A tryptophan was the most distinctive residue of this site, sitting on a helical stretch where hydrophobic side chains mingled with aspartates. The target was a YozE SAM-like domain-containing protein from Spirosoma, possibly just one domain of it, and the binder was a nanobody.

Target sequence: MRFIAVYNQLQTATGVGFDSLIDALDFLFWGYEDDDLTPQGIYDALTDESIPYDHAGKPVTGSSLDSIRSIAKAYLKTSYRFSGLIPPGNVD

Starting nanobody: QLQLVESGGGLVQAGGSLRLSCTASGSIQNAGWFRQGPGKEREFVAYILGAGDNRYYADSVKGRFTISRDNAKNTLYLQMNSLKSEDTAVYYCAAKSKRDRRQLVWGKGTRVTVSS

Backbone model:
Amino acid sequence: MRFIAVYNQLQTATGVGFDSLIDALDFLFWGYEDDDLTPQGIYDALTDESIPYDHAGKPVTGSSLDSIRSIAKAYLKTSYRFSGLIPPGNVD
Amino acid sequence: QLQLVESGGGLVQAGGSLRLSCTASGSIQNAGWFRQGPGKEREFVAYILGAGDNRYYADSVKGRFTISRDNAKNTLYLQMNSLKSEDTAVYYCAAKSKRDRRQLVWGKGTRVTVSS
Repeated sequence: MRFIAVYNQLQTATGVGFDSLIDALDFLFWGYEDDDLTPQGIYDALTDESIPYDHAGKPVTGSSLDSIRSIAKAYLKTSYRFSGLIPPGNVD
Repeated sequence: QLQLVESGGGLVQAGGSLRLSCTASGSIQNAGWFRQGPGKEREFVAYILGAGDNRYYADSVKGRFTISRDNAKNTLYLQMNSLKSEDTAVYYCAAKSKRDRRQLVWGKGTRVTVSS
């Protein structure tokens, strides 16, 4: 999983992984459209870069790129520990 | 079923510009442009989310390409400026509708050739 969609749901910040950027973006879009989540952004585990989720050119939550990265890395550590798989690079 | 038709491809000199169009048979929500160069896998170029004007670009095209849409015409655009030989590819339009969120529907593609 290269792209981690990072969001708030039920007052909890979490992530979910995708193989493509488009699937991560669509997940955040539909989740926000359906009032199921509040998007923060996407972490790219290959490049160690984060993209804020914007609406009309502005971040939805105002979350920092560092916050998006930290939440995504926490998700990856939990996901790989549970599955026993080695994560992509850039996970602490 | 949603159908997509690309147009506007052609031969252009490096440094030139082209505008691609993608006409949809019905309403589109999330849509974008992808490309496949000779001997390469299909790669992401640009994506636009719903009516919110959220736009995303591959690093290789940022600052040169602009995705836009005209919802009244069910049409997606890609304005390509400062073209390079590396931009030579078949360009594909892809979209999701509000009704079918799970899979991109793809056009047939339009060829862009950038000569030196």

All structures and binding outcomes here were computed, and none was measured. Numbering ran sequentially along each chain, not by an antibody scheme.

In the starting model, that tryptophan, target W30, lay against binder Q29, K98 and R101. Nearby, target D26 was hydrogen-bonded to binder N30 and Y47 and paired with binder K96. Binder F34, F44, Y47, L49 and Y56 covered a hydrophobic patch that included target I22, L25 and F29.

## Trial 1: Exchanging tyrosine and arginine

Y56R/R101Y was predicted to bind far worse than the starting design. Binder Y56 had rested on target L25 and I51, while binder R101 had lain against target W30 and formed a salt bridge with D34. The variant could not be placed reliably. A charge on hydrophobic surface or the loss of the ion pair could each have been responsible.

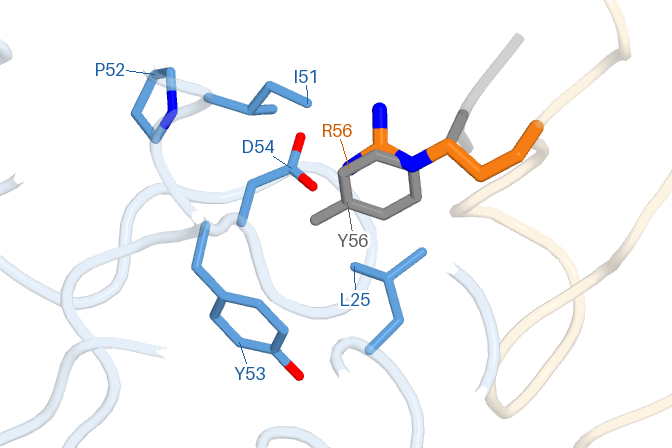
Y56R is shown with the old side chain in gray, the new one in orange, and target residues including L25 and I51 in blue. Each close-up shows one of several predicted models, with close polar atoms joined by dashes; only those that persist from model to model count as bonds in the text.

## Trial 2: Larger rings at 47 and 49

Y47W/L49Y/S97A came out far behind in the prediction. Binder Y47 had covered target I22 and hydrogen-bonded to D26, binder L49 had nestled among target L25, F29 and Y53, and binder S97 had only grazed target W30. No dependable arrangement emerged, perhaps because the larger rings did not fit this part of the interface.

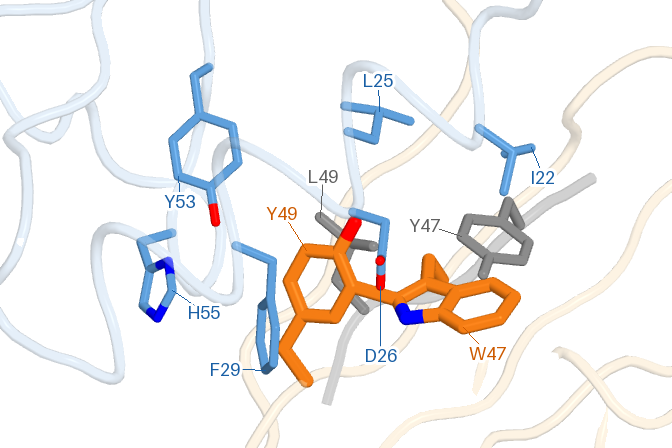
L49Y and Y47W appear with target I22, L25, D26, F29 and Y53.

## Trial 3: A methyl group at 97

S97T was predicted to bind better and became the running best. Threonine, like serine, only brushed target W30, but binder Q29 now also reached target F29. The branched side chain may have steadied its loop, since its own contact explained little.

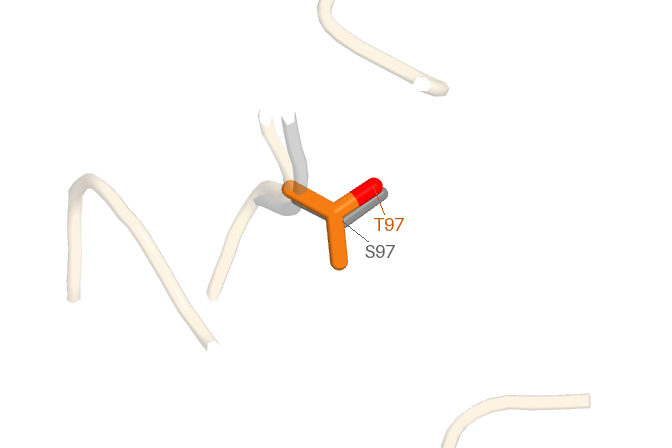
S97T is shown with no target residue near enough to draw.

## Trial 4: Valine at 29, glutamate at 52

Q29V/G52E fell behind the running best in the prediction. Binder V29 kept the glutamine's packing against target F29 and W30, and binder E52 skimmed target A56, where glycine had made no lasting contact. Nothing in these contacts explained the setback.

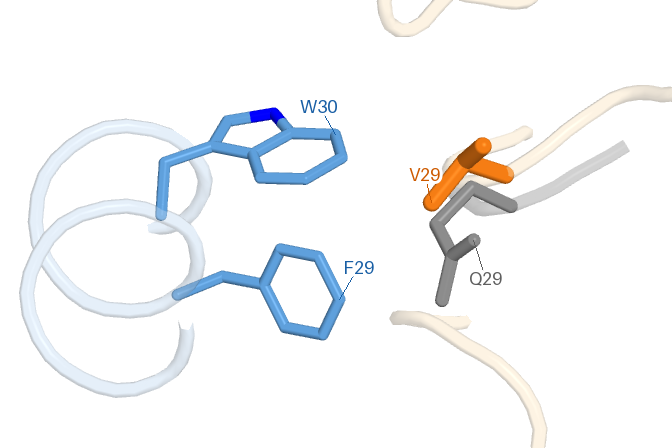
Q29V is drawn beside target F29 and W30.

## Trial 5: Valine at 29, glycine at 51

Q29V/A51G left predicted binding about the same. Valine again met target F29 and W30, and binder position 51 had no steady partner before or after. Binder L49 slipped off target L25, and binder D53 off target A56, at no evident net cost.

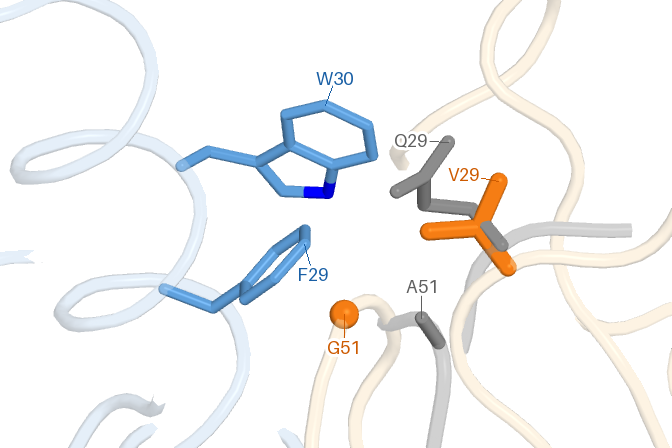
Q29V and A51G appear with target F29 and W30.

## Trial 6: Positions 29, 47 and 96

With Q29I/Y47M/K96R, the nanobody was predicted to bind far worse, and its placement became uncertain. Binder Q29 had touched target F29 and W30, binder Y47 had hydrogen-bonded to target D26, and binder K96 had paired with target D23 and D26. Methionine lacked the hydroxyl and arginine reshaped the positive charge, so disruption around target D26 seemed plausible.

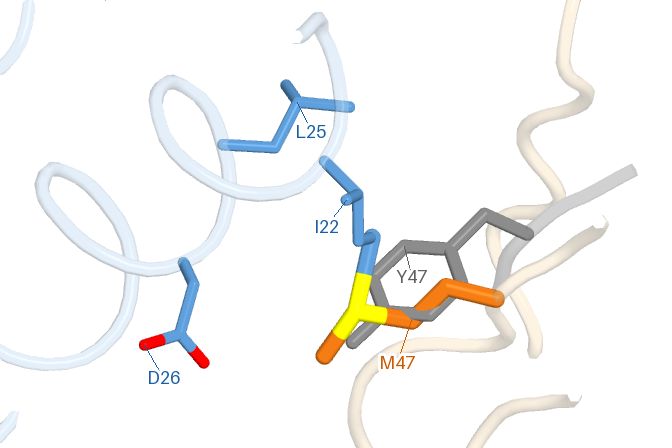
Y47M is shown with target I22, L25 and D26.

## Trial 7: Valine at 29 alone

Q29V by itself came out about level in the prediction and was not kept. Either side chain lay against target F29 and W30, suggesting that this contact needed some carbon surface but not the glutamine's amide.

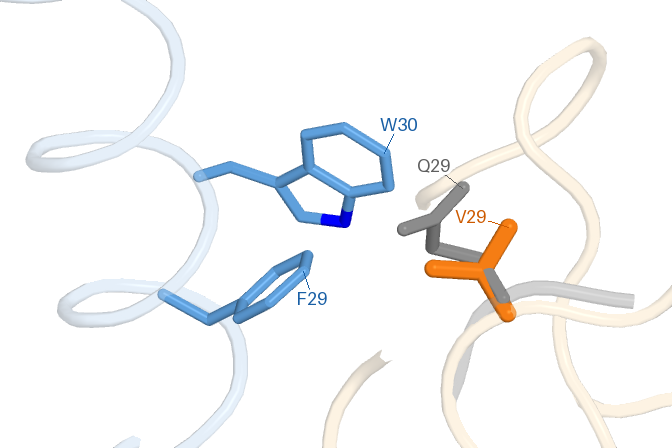
Target F29 and W30 accompany Q29V.

## Trial 8: Positions 51, 52 and 100

A51G/G52E/D100N made little difference to predicted binding and was set aside. None of these binder positions had been in steady contact. Now binder E52 leaned on target H55 and hydrogen-bonded to it and to the A56 backbone, binder G51 grazed target F29, and binder N100 remained free. The new hydrogen bonds may only have repaid the cost of displacing water.

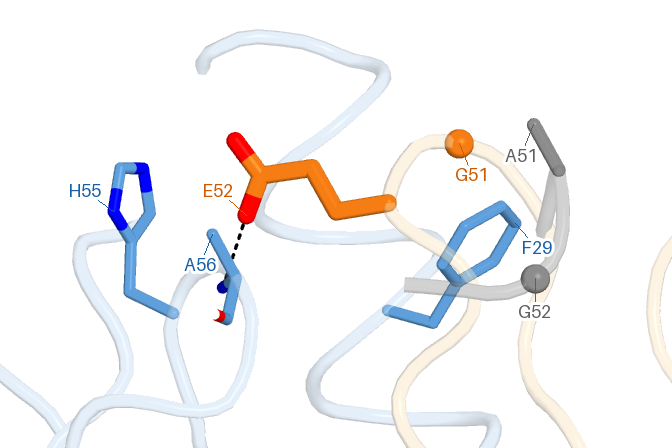
G52E and A51G appear with target F29, H55 and A56, the old binder laid onto the new pose.

## Trial 9: Glutamate at 49, tyrosine at 101

The prediction put L49E/R101Y far behind, with no trustworthy binding mode. A carboxylate replaced the leucine that had sat among target L25, F29 and Y53, probably a poor match for hydrophobic surface on an acidic target. Binder position 101 also lost the charge that had paired with target D34, so the blame could not be apportioned.

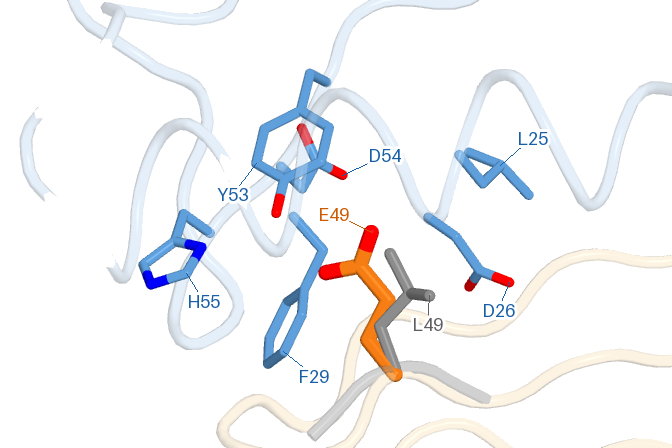
L49E is shown with target L25, D26, F29 and Y53, the variant laid onto the earlier design's pose.

## Trial 10: Positions 29, 54 and 104

Q29V/N54G/L104F came out ahead in the prediction and joined S97T in the running best. Binder F104 reached target I22, whereas leucine had made no steady contact. Binder G54 gave up the asparagine's packing and hydrogen bond with target D54, while binder V29 preserved the packing on target F29 and W30.

Elsewhere, binder D59 no longer sat near the like-charged target E49, and binder K96 lost its salt bridge to target D23 and its packing on D26. Extra cover for target I22 was an attractive explanation, but L104F was not isolated.

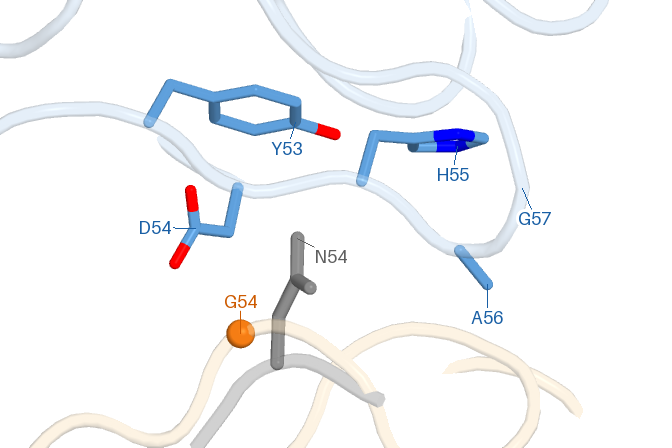
N54G is drawn with target Y53, D54, H55 and A56.

## Trial 11: Positions 47, 49 and 50

Y47I/L49Y/G50A was predicted to bind far worse and yielded no reliable complex. Isoleucine could not reproduce binder Y47's hydrogen bond to target D26. The other edits added bulk where binder L49 had packed against target F29 and binder G50 had skimmed it, so crowding may have contributed.

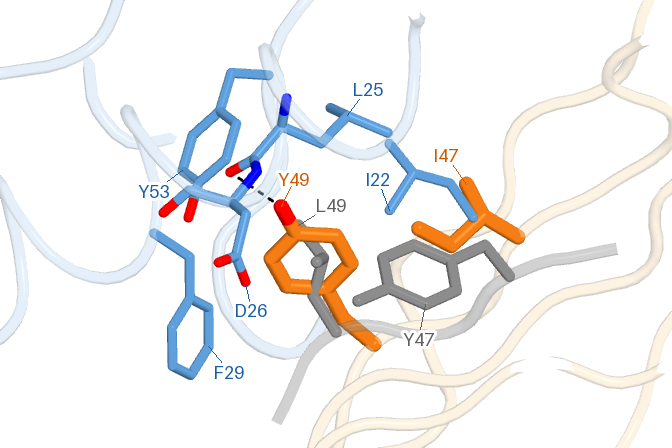
L49Y and Y47I are shown with target I22, L25, D26, F29 and Y53.

## Trial 12: Histidine at 47, aspartate at 56

Y47H/Y56D landed far behind in the prediction, without a convincing docking. Binder Y47 had covered target I22 and D26, and binder Y56 target L25 and I51. Histidine was probably too short to stand in for tyrosine, and aspartate brought a charge to hydrophobic surface.

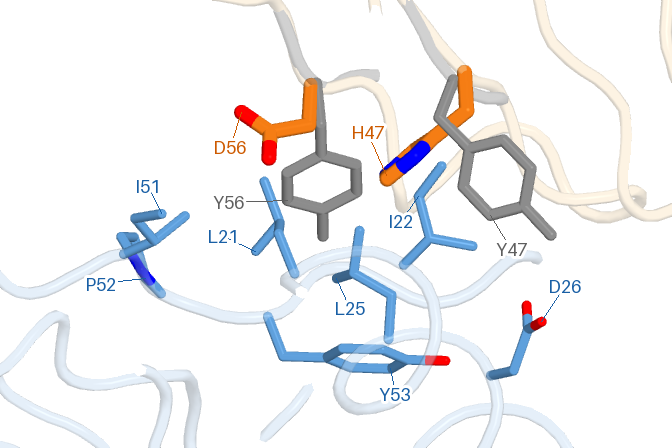
Y56D and Y47H appear with target I22, L25, D26 and I51, the variant laid onto the earlier design's pose.

## Trial 13: Positions 30, 47 and 53

Predicted binding was far worse with N30H/Y47H/D53L, and the new contacts could not be trusted. Binder N30 and Y47 had hydrogen-bonded to target D26, while binder D53 had rested on target H55 and A56. Histidines could in principle have donated hydrogen bonds, but their shape and reach may not have suited the aspartate.

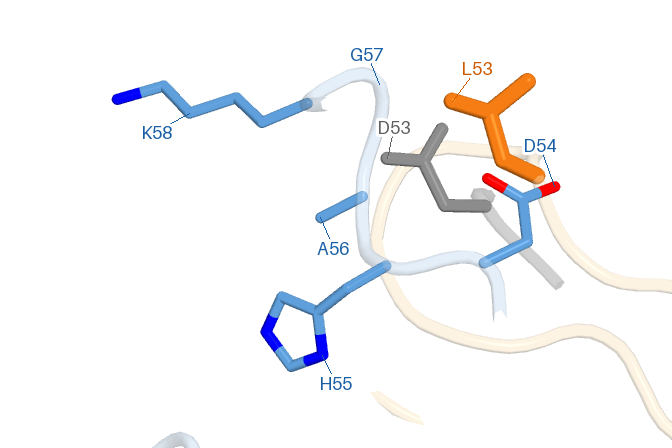
D53L is drawn with the target stretch from D54 to K58.

## Trial 14: Glycine at 51, glutamate at 52

A51G/G52E was predicted to bind better and was carried forward. Neither binder position held a steady target contact before or after, so contacts did not explain the gain. The pair had been neutral alongside D100N on the earlier running best. Its effect may have depended on context, perhaps on loop shape once binder G54 was present.

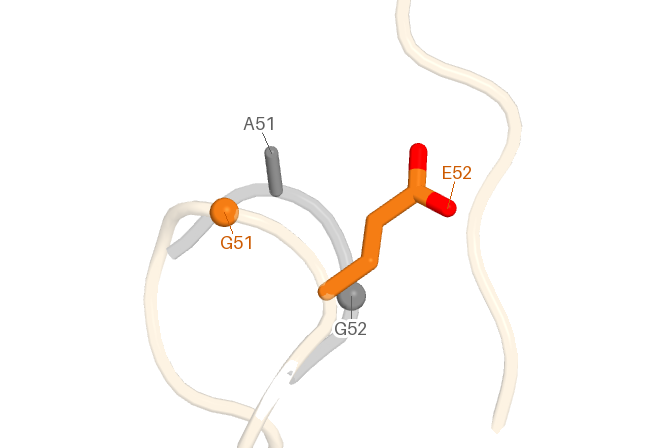
G52E and A51G are shown with no target residue close enough to include.

## Trial 15: Phenylalanine, histidine and isoleucine

Y47F/L49H/G50I trailed the running best by a wide margin in the prediction, and no credible placement was found. The edits removed the hydroxyl that had bonded to target D26, put a polar ring where leucine had met target L25, F29 and Y53, and enlarged a glycine beside target F29. Any of these could have done harm.

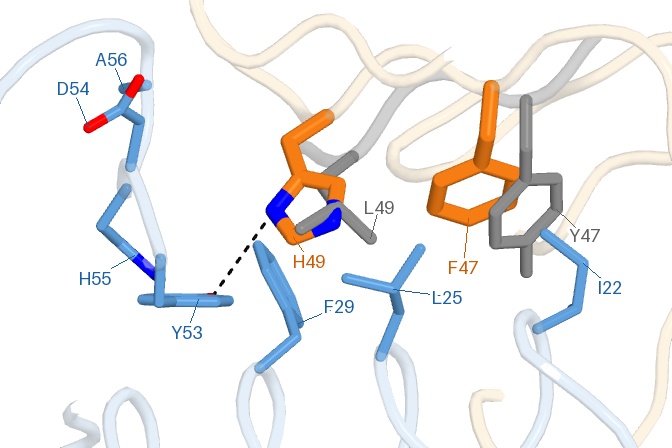
L49H and Y47F appear with target I22, L25, F29 and Y53.

## Trial 16: Phenylalanines at 47 and 101

Y47F/R101F was predicted to bind far worse. Binder F47 lay against target I22 and L25 but no longer engaged D26. Binder F101 kept neither the arginine's packing on target W30 nor its salt bridge to D34, and binder K98 also left target W30. Binder G54 and Y56 gained hydrogen bonds to the target D54 backbone, while binder D53 approached the like-charged target E33. Plain rings apparently could not replace this pair of polar side chains.

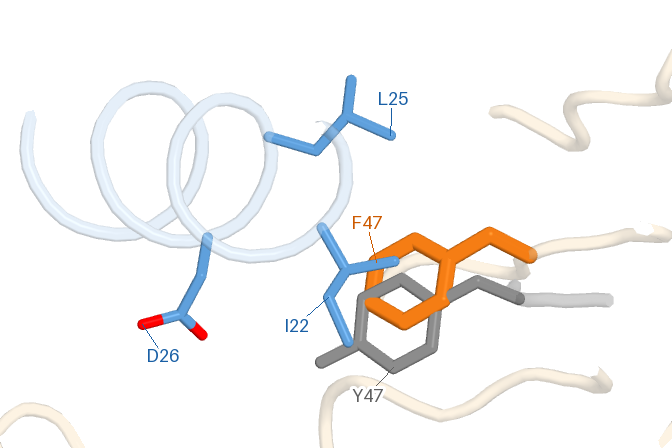
Y47F is drawn beside target I22, L25 and D26.

## Trial 17: Leucine at 30, phenylalanine at 56

N30L/Y56F came out far behind in the prediction. Binder L30 touched target D26, F29 and W30 but lacked the asparagine's hydrogen bond to D26. Binder F56 kept target L25 and added I51, while binder F34 lost target I22 and binder L49 lost target F29. Covering the aspartate without bonding to it was a likely cost, though the edits were not separated.

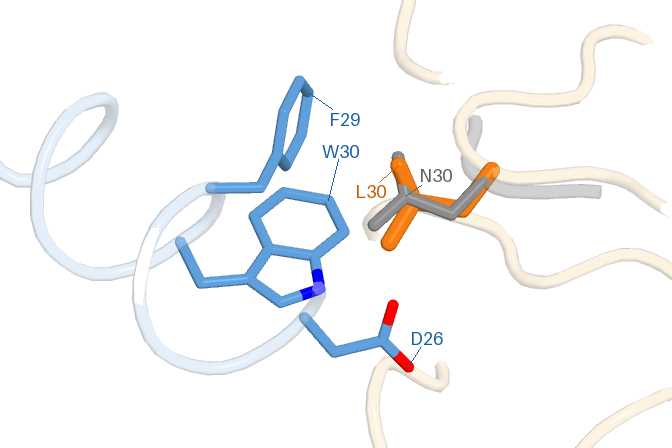
N30L is shown with target D26, F29 and W30.

## The overall best and what the target wanted

The best design came from trial 14, carried Q29V/A51G/G52E/N54G/S97T/L104F, and was predicted to bind far better than the start, with a confidently modelled interface.

Final nanobody: QLQLVESGGGLVQAGGSLRLSCTASGSIVNAGWFRQGPGKEREFVAYILGGEDGRYYADSVKGRFTISRDNAKNTLYLQMNSLKSEDTAVYYCAAKTKRDRRQFVWGKGTRVTVSS

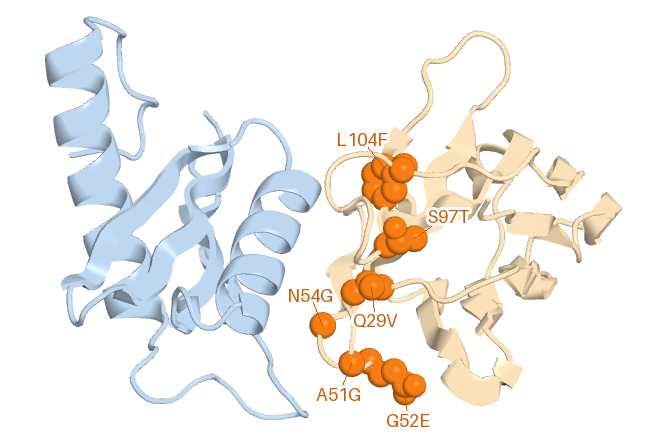
The whole final complex is shown with the target in pale blue, the binder in pale orange, and side chains that differ from the start as orange spheres.

The predictions favored a binder that satisfied the helix's aspartates while covering the hydrophobic surface around them. For target D26, that meant hydrogen-bond donors at binder N30 and Y47 and a positive charge at K96. Target W30 was covered by binder K98, R101 and either valine or glutamine at 29, with the arginine also pairing with target D34. Binder L49 supplied a medium-sized hydrophobic side chain for target L25, F29 and Y53, binder Y56 added a ring over target L25, and binder F34, F44, Y47 and F104 surrounded target I22.

The predictions disfavored designs that altered the partners of target D26, put an aromatic in place of binder R101, introduced rings or charge at binder 49, or placed a charge at binder 56. Those edits always came in combinations, so each individual preference remained an inference. The predicted gains came from leaving that core intact and adjusting its edges.